Researcher: The target is a toxin-antitoxin system protein from Neisseria: MTHNSKQAERQRRYEKRIATIQASKYGLMNNSKWAKIFRLITEYTGVVEARAKILGDEYLYSMKLEIYADTLSSSESYSTNLRGYTADGMAGPLKLAEIEYIIVTLPPNIDHETLLLIIHQSGQYEIEIQADTLIVYGWK

The starting nanobody, numbered sequentially along its chain, is: EVQLVESGGGLVQTGDSLRLSCAASGSISDLGPMAWFRQAPGKQRELVARVFEPRPDYYADFAKVRFTISRDTAKQTVYLQMSSLRPEDTAVYYCAVSRDRRDYWGQGTQVTVSS

Structure prediction before any mutation:
Amino acid sequence: MTHNSKQAERQRRYEKRIATIQASKYGLMNNSKWAKIFRLITEYTGVVEARAKILGDEYLYSMKLEIYADTLSSSESYSTNLRGYTADGMAGPLKLAEIEYIIVTLPPNIDHETLLLIIHQSGQYEIEIQADTLIVYGWK
Amino acid sequence: EVQLVESGGGLVQTGDSLRLSCAASGSISDLGPMAWFRQAPGKQRELVARVFEPRPDYYADFAKVRFTISRDTAKQTVYLQMSSLRPEDTAVYYCAVSRDRRDYWGQGTQVTVSS
């Protein structure tokens, strides 16, 4: 049983560290805006994966451009969900509020100006494109 | 290049425990997250657990109570301690690791849990 206590303590320390970093930065996204831009990117470009930079972490995590779906259907019991998380990737679900930025590699056939226009028509986003890479910021 | 070798699978009875091991070799400095996945016949591959400090360990709901992931960084080996095994845990278990935006997979080890 000490395993569950140890895990809970690690989770609390992690959350404190993240909150401290967040207090020193400007939040640019919410869960709804992440969901919208994931959909826009996947529908326009066909790209379904990205890399995420998480606050306080130097590693670029592989992620799906998809919000975590409830694993239980409407015909079964509900679980406490992972609302505000990405779908399962190699690193497990990632919490949207912790994403500093994502990096999407664009196929060569994608018109960058058209993509930017589509994104900005849907809302206010902090984004940039460098070469074949789209960057979407969650915090600055 | 990273090579992963799983071991520790086998046939066990309901309620038994098993410990799976996965040894990484090759170009193994700067490895990213290491994880266990499983795939039962006719089902999609699913994440079981993942370890990568400083993030907390991740467990799928079915694994949170009964399974423990751990990593020996000196040996670059990841373990999955499985307890209270059930027939629905029957699957091929795969070890995986990320490095340099690539994912590497082992060949899998079969775990079969009989009634």
């Amino acid at each position: 049983m000490t395993h569950n206590s140890k895990q809970a303590e690690r989770q609390r320390r992690y959350e404190k560290r993240i909150a401290t970093i967040q207090a020193s930065k400007y939040g640019l996204m919410n869960n709804s805006k992440w969901a919208k831009i994931f959909r826009l990117i996947t529908e326009y470009t066909g790209v379904v994966e990205a890399r995420a930079k998480i606050l306080g972490d130097e590693y670029l995590y592989s992620m799906k451009l998809e919000i975590y779906a409830d694993t239980l259907s409407s015909s079964e019991s509900y679980s406490t969900n992972l609302r505000g998380y990405t779908a399962d990737g190699m690193a497990g679900p990632l919490k949207l509020a912790e994403i500093e930025y994502i990096i999407v590699t664009l196929p060569p056939n994608i018109d960058h100006e058209t993509l930017l226009l589509i994104i900005h028509q849907s809302g206010q986003y902090e984004i940039e494109i460098q070469a074949d890479t789209l960057i979407v910021y969650g915090w600055k | 290049e990273v090579q992963l070798v799983e071991s520790g699978g086998g046939l066990v009875q309901t309620g038994d425990s098993l410990r799976l091991s996965c040894a990484a070799s090759g170009s193994i400095s700067d490895l990213g997250p290491m994880a266990w996945f499983r795939q039962a016949p006719g089902k999609q591959r699913e994440l079981v657990a993942r370890v990568f400090e400083p993030r907390p360990d991740y467990y799928a709901d079915f694994a949170k109570v009964r399974f423990t992931i751990s990593r020996d960084t000196a040996k670059q080996t990841v373990y999955l301690q499985m307890s209270s095994l059930r027939p629905e845990d029957t699957a091929v278990y795969y070890c995986a690791v990320s490095r340099d935006r690539r994912d590497y997979w082992g060949q899998g080890t079969q775990v079969t849990v009989s009634s």

Modeller: Every structure and binding outcome here is computed, not measured.

Researcher: What does the binder edit R101K do in CDR3?

Modeller: The starting design has no reliable pose, so R101 has no known partners. The edit is predicted to be neutral. Lysine keeps the positive charge, and the pose stays unresolved.

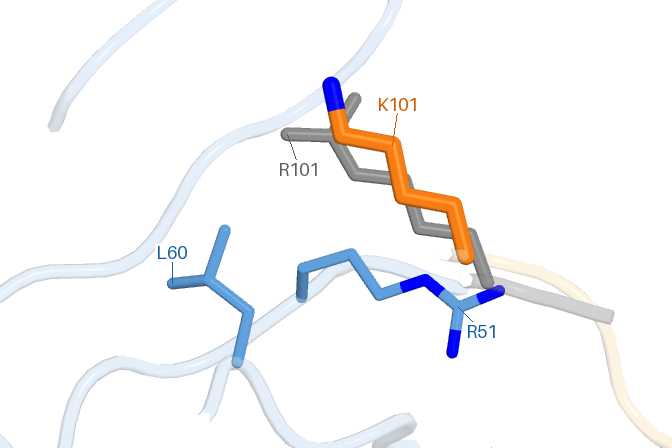
R101K near target R51 and L60, with the old side chain gray, the new one orange and target residues blue. These views use one predicted model apiece and draw its polar contacts as dashes; a bond that most other predictions lack is treated as absent in the text.

Researcher: And R50Y in CDR2 with R101Y?

Modeller: Neither arginine has defined contacts. Swapping both for aromatic rings is expected to leave affinity about the same, still without a dependable pose.

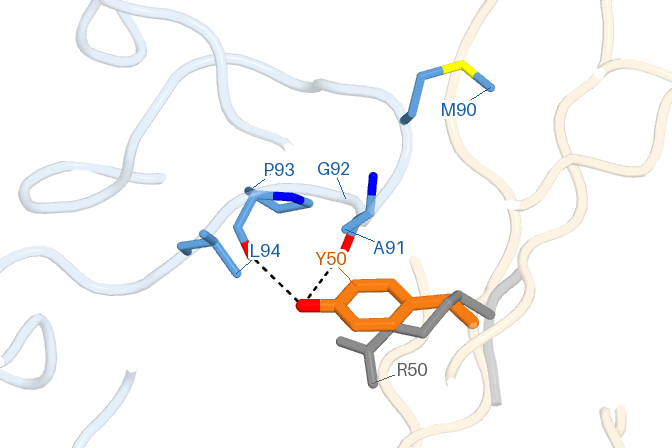
R50Y beside target M90, A91, G92, P93 and L94.

Researcher: What about G32N in CDR1 with Y59K in CDR2?

Modeller: These binder residues also lack known partners. The pair scores below the starting design, with no trustworthy contacts to explain why.

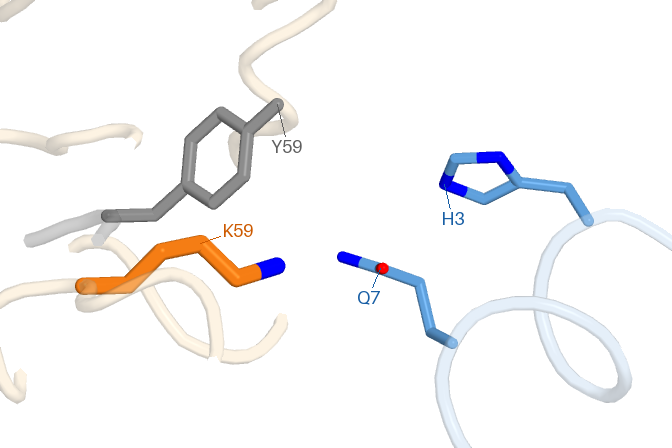
Binder edit Y59K near target H3 and Q7.

Researcher: F52I in CDR2 with D100N in CDR3?

Modeller: Neither old residue can be placed on the target. Losing the ring and the negative charge together is predicted to be harmful, but the uncertain pose leaves the cause open.

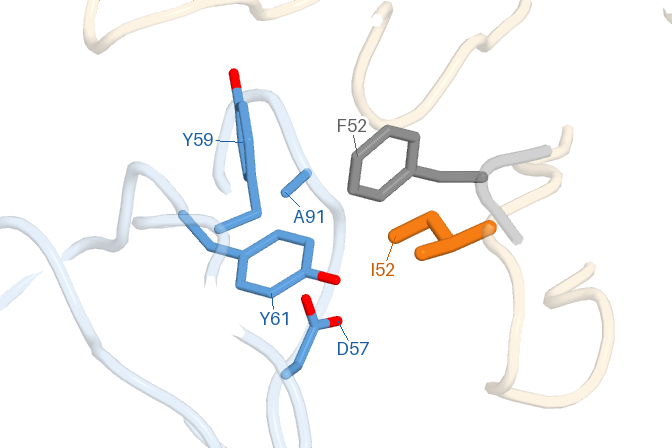
F52I with target D57, Y59, Y61 and A91.

Researcher: How does R55K fare in CDR2?

Modeller: R55 has no established contacts. Although the charge is kept, the edit is expected to reduce affinity, and no clear pose emerges. The starting sequence remains the working design.

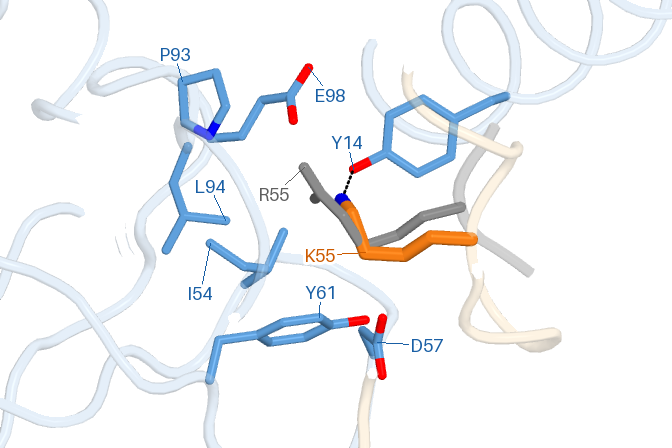
R55K among target residues including Y14, Y61 and L94.

Researcher: And R55M with R101L?

Modeller: Again, the arginines have no known partners. This pair is predicted to be beneficial and becomes the working design, now with a defined pose. Binder M55 packs against target Y61 and L94, and its backbone hydrogen-bonds to target R10. Binder L101 rests against target R51. Hydrophobic side chains may suit these spots near target arginines better than positive ones, though neither edit is tested alone.

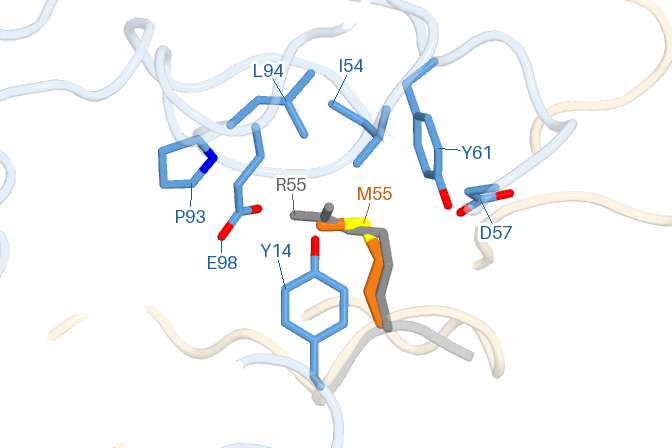
R55M among target residues including Y14, Y61 and L94.

Researcher: Next come P56I, D57N and S98R. What do the old residues touch?

Modeller: Binder P56 lies against Q11 and Y14 on a target helix. Binder D57 touches target Q7 and forms a salt bridge with R10, while binder S98 grazes target Y59 and M90. The step scores far below the working design, and the pose becomes unreliable. Losing the proline's rigidity, removing the bridging charge or adding an arginine near target R51 could each contribute.

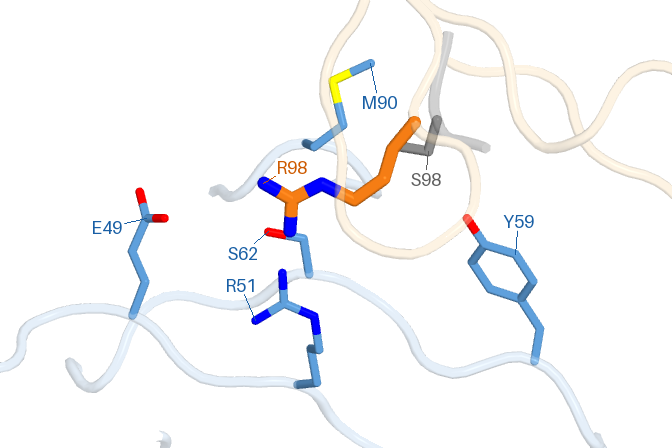
S98R, with the variant laid onto the earlier pose, near target E49, R51, Y59, S62 and M90.

Researcher: What about P33G in CDR1 with A96G in CDR3?

Modeller: Binder P33 sits against target Y59, Y61 and A91, and binder A96 against target M90. The predicted effect is neutral, so the edits are not kept. G33 has no stable contact and G96 only brushes M90. Shifts elsewhere may compensate, including a new hydrogen bond from binder R50 to the backbone of target P93.

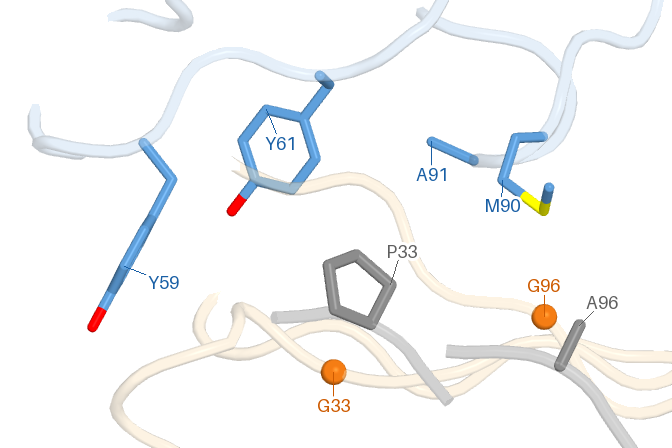
P33G and A96G with target Y59, Y61, M90 and A91.

Researcher: And R99A alone?

Modeller: Binder R99 makes only glancing contact with target Y59. The edit is expected to enhance affinity and is carried forward. Alanine has no lasting contact itself, but binder S98 now hydrogen-bonds to target Y59, and binder D103 gains a salt bridge to target R51 and a hydrogen bond to S62. Removing a bulky positive side chain probably lets CDR3 settle against the target.

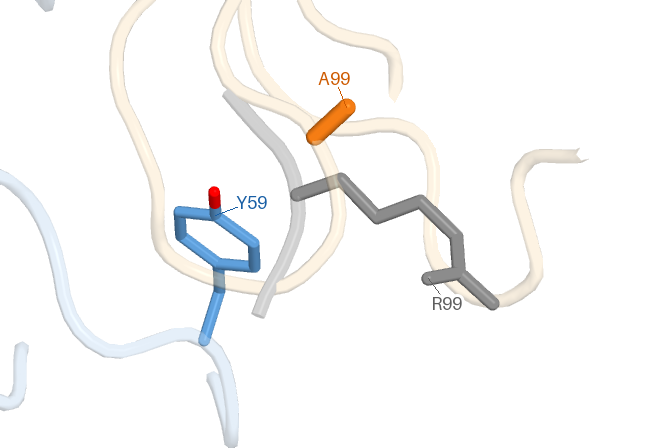
R99A beside target Y59.

Researcher: What happens if those two neighbours change, with S98D and D103E?

Modeller: Besides the bonds just described, binder D103 packs against target M90. The pair is predicted to be helpful and joins the working design. Binder D98 takes over the salt bridge to target R51, and both hydrogen-bonds to and packs against target Y59. Binder E103 keeps the S62 and M90 contacts but lies near target E49, a like charge. The relocated bridge and added packing may outweigh that repulsion.

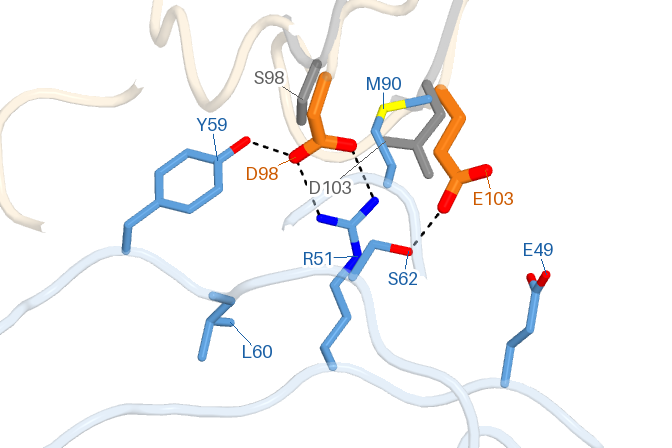
S98D and D103E with target E49, R51, Y59, L60, S62 and M90.

Researcher: Back in CDR2, what of F52V, P54Y and Y59S?

Modeller: Binder F52 packs against target Y59 and Y61. Binder P54 touches target D57 and makes a backbone hydrogen bond to R17, and binder Y59 skims target H3. This step scores above the working design and replaces it.

Binder V52 keeps target Y61 and adds a backbone hydrogen bond to R10. Binder Y54 retains the proline's contacts, and binder S59 has no persistent partner. The backbones of binder A99 and L101 now bond to target Y59. The smaller valine may make room around that tyrosine, but the credit cannot be divided.

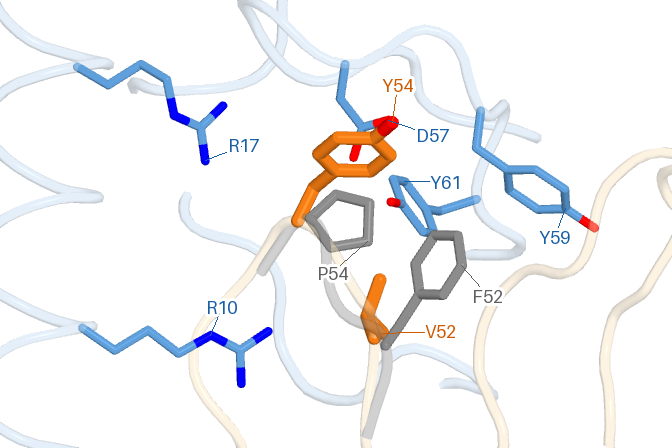
F52V and P54Y with target R10, R17, D57, Y59 and Y61.

Researcher: And V52F with P56I?

Modeller: Binder V52 has those Y61 and R10 contacts, and binder P56 still lies against target Q11 and Y14. Predicted affinity falls sharply. F52 keeps Y61 but lacks the bond to R10, while I56 touches target R10, Q11 and Y14. Binder D57 loses its hydrogen bond to target Q7, and framework D61 loses target S79 and the T80 backbone bond. Earlier designs accommodate F52, so I suspect that losing the proline shifts the loop, though this is not isolated.

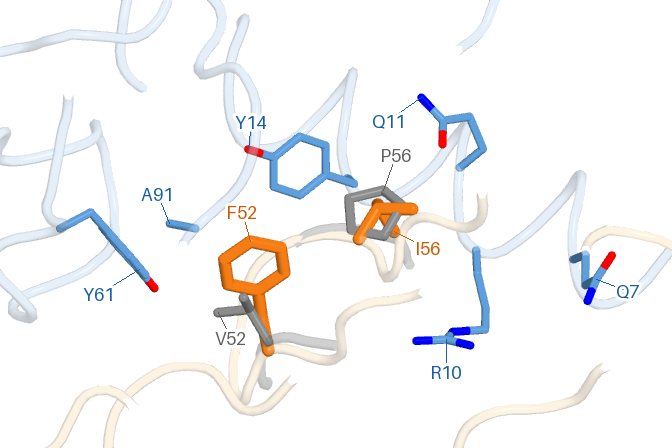
V52F and P56I with target Q7, R10, Q11, Y14, Y61 and A91.

Researcher: What about the reversions Y54P and E103D?

Modeller: Binder Y54 contacts target R17 and D57, and binder E103 contacts target S62 and M90, near E49. Reverting both is predicted to be harmless, without a gain, so the working design stands. P54 packs against target Y14 instead, and D103 adds a salt bridge to target R51. Binder V52 and E53 lose their backbone bonds to target R10, but E53 forms a salt bridge with it. These exchanges seem to balance.

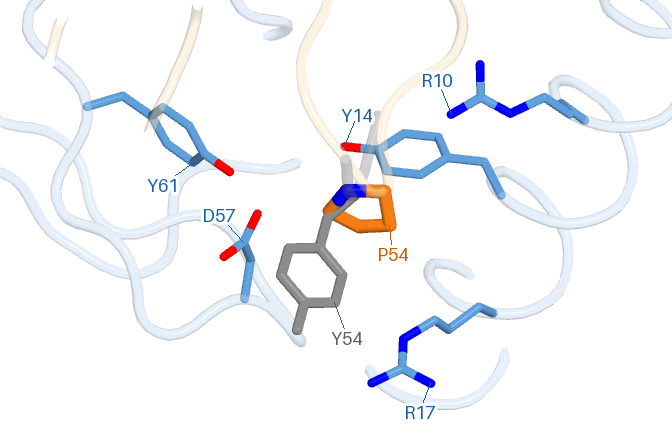
Y54P with target R10, Y14, R17, D57 and Y61.

Researcher: D57R with L101A?

Modeller: Binder D57 hydrogen-bonds to target Q7 and pairs with R10. Binder L101 packs against target Y59 and L60, its backbone bonding to R51 and Y59. The step is predicted to be strongly deleterious, and no credible pose remains. Arginine probably repels target R10, and alanine offers little packing surface. Either could matter.

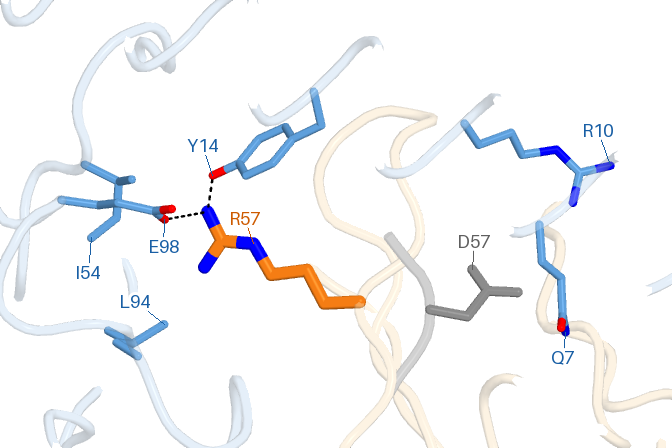
Binder edit D57R among target residues including Q7, R10 and Y14.

Researcher: And R50Q, P56D and E103I?

Modeller: Binder R50 packs against target A91 and hydrogen-bonds to its backbone. Binder P56 touches target Q11 and Y14, and binder E103 touches target S62 and M90. The trio is expected to reduce affinity greatly. Of those contacts, Q50 keeps only the A91 packing, D56 only Q11 and I103 only M90. The backbones of binder V52, E53 and M55 also lose their bonds to target R10. Together, these losses plausibly outweigh any relief from repulsion by target E49.

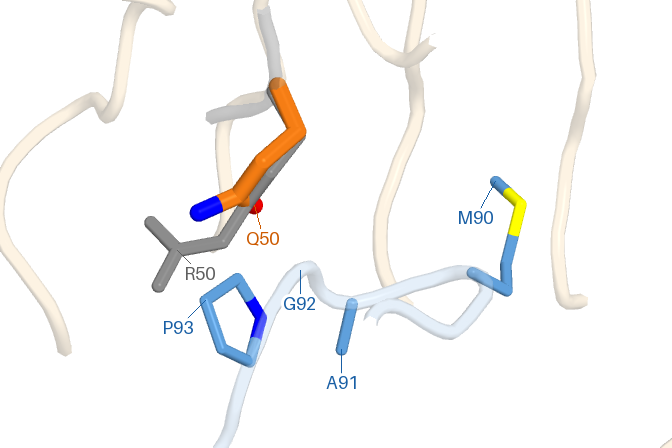
R50Q beside target M90, A91, G92 and P93.

Researcher: Which design is best overall?

Modeller: The one carrying F52V, P54Y, R55M, Y59S, S98D, R99A, R101L and D103E. It scores far above the start and has a confidently predicted interface. Its sequence is: EVQLVESGGGLVQTGDSLRLSCAASGSISDLGPMAWFRQAPGKQRELVARVVEYMPDYSADFAKVRFTISRDTAKQTVYLQMSSLRPEDTAVYYCAVDADLREYWGQGTQVTVSS

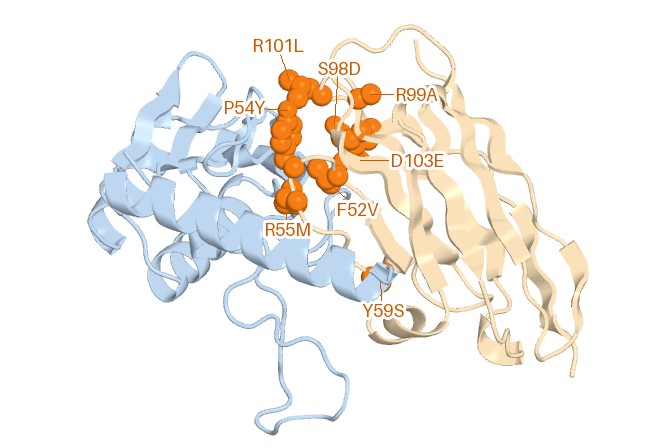
The final complex, with the target pale blue, the binder pale orange and side chains that differ from the start as orange spheres.

Researcher: What does this target want from a binder?

Modeller: In CDR2, the predictions favor hydrophobic M55 against target Y14, Y61 and L94, rigid P56 against the helix, and acidic D57 opposite target R10. Binder R50 and the loop's backbone add hydrogen bonds.

In CDR3, they favor an acid at binder 98 or 103 to meet target R51, a small residue at 99, and leucine at 101 against target Y59 and L60. The framework contributes too, with binder F37 and W105 against target M90, and binder D61 and K64 bonding to target T80.

The predictions argue against positive side chains at binder 55, 57, 98 and 99, and against replacing P56. Most of this evidence comes from combined edits, with only R55K and R99A isolating those positions.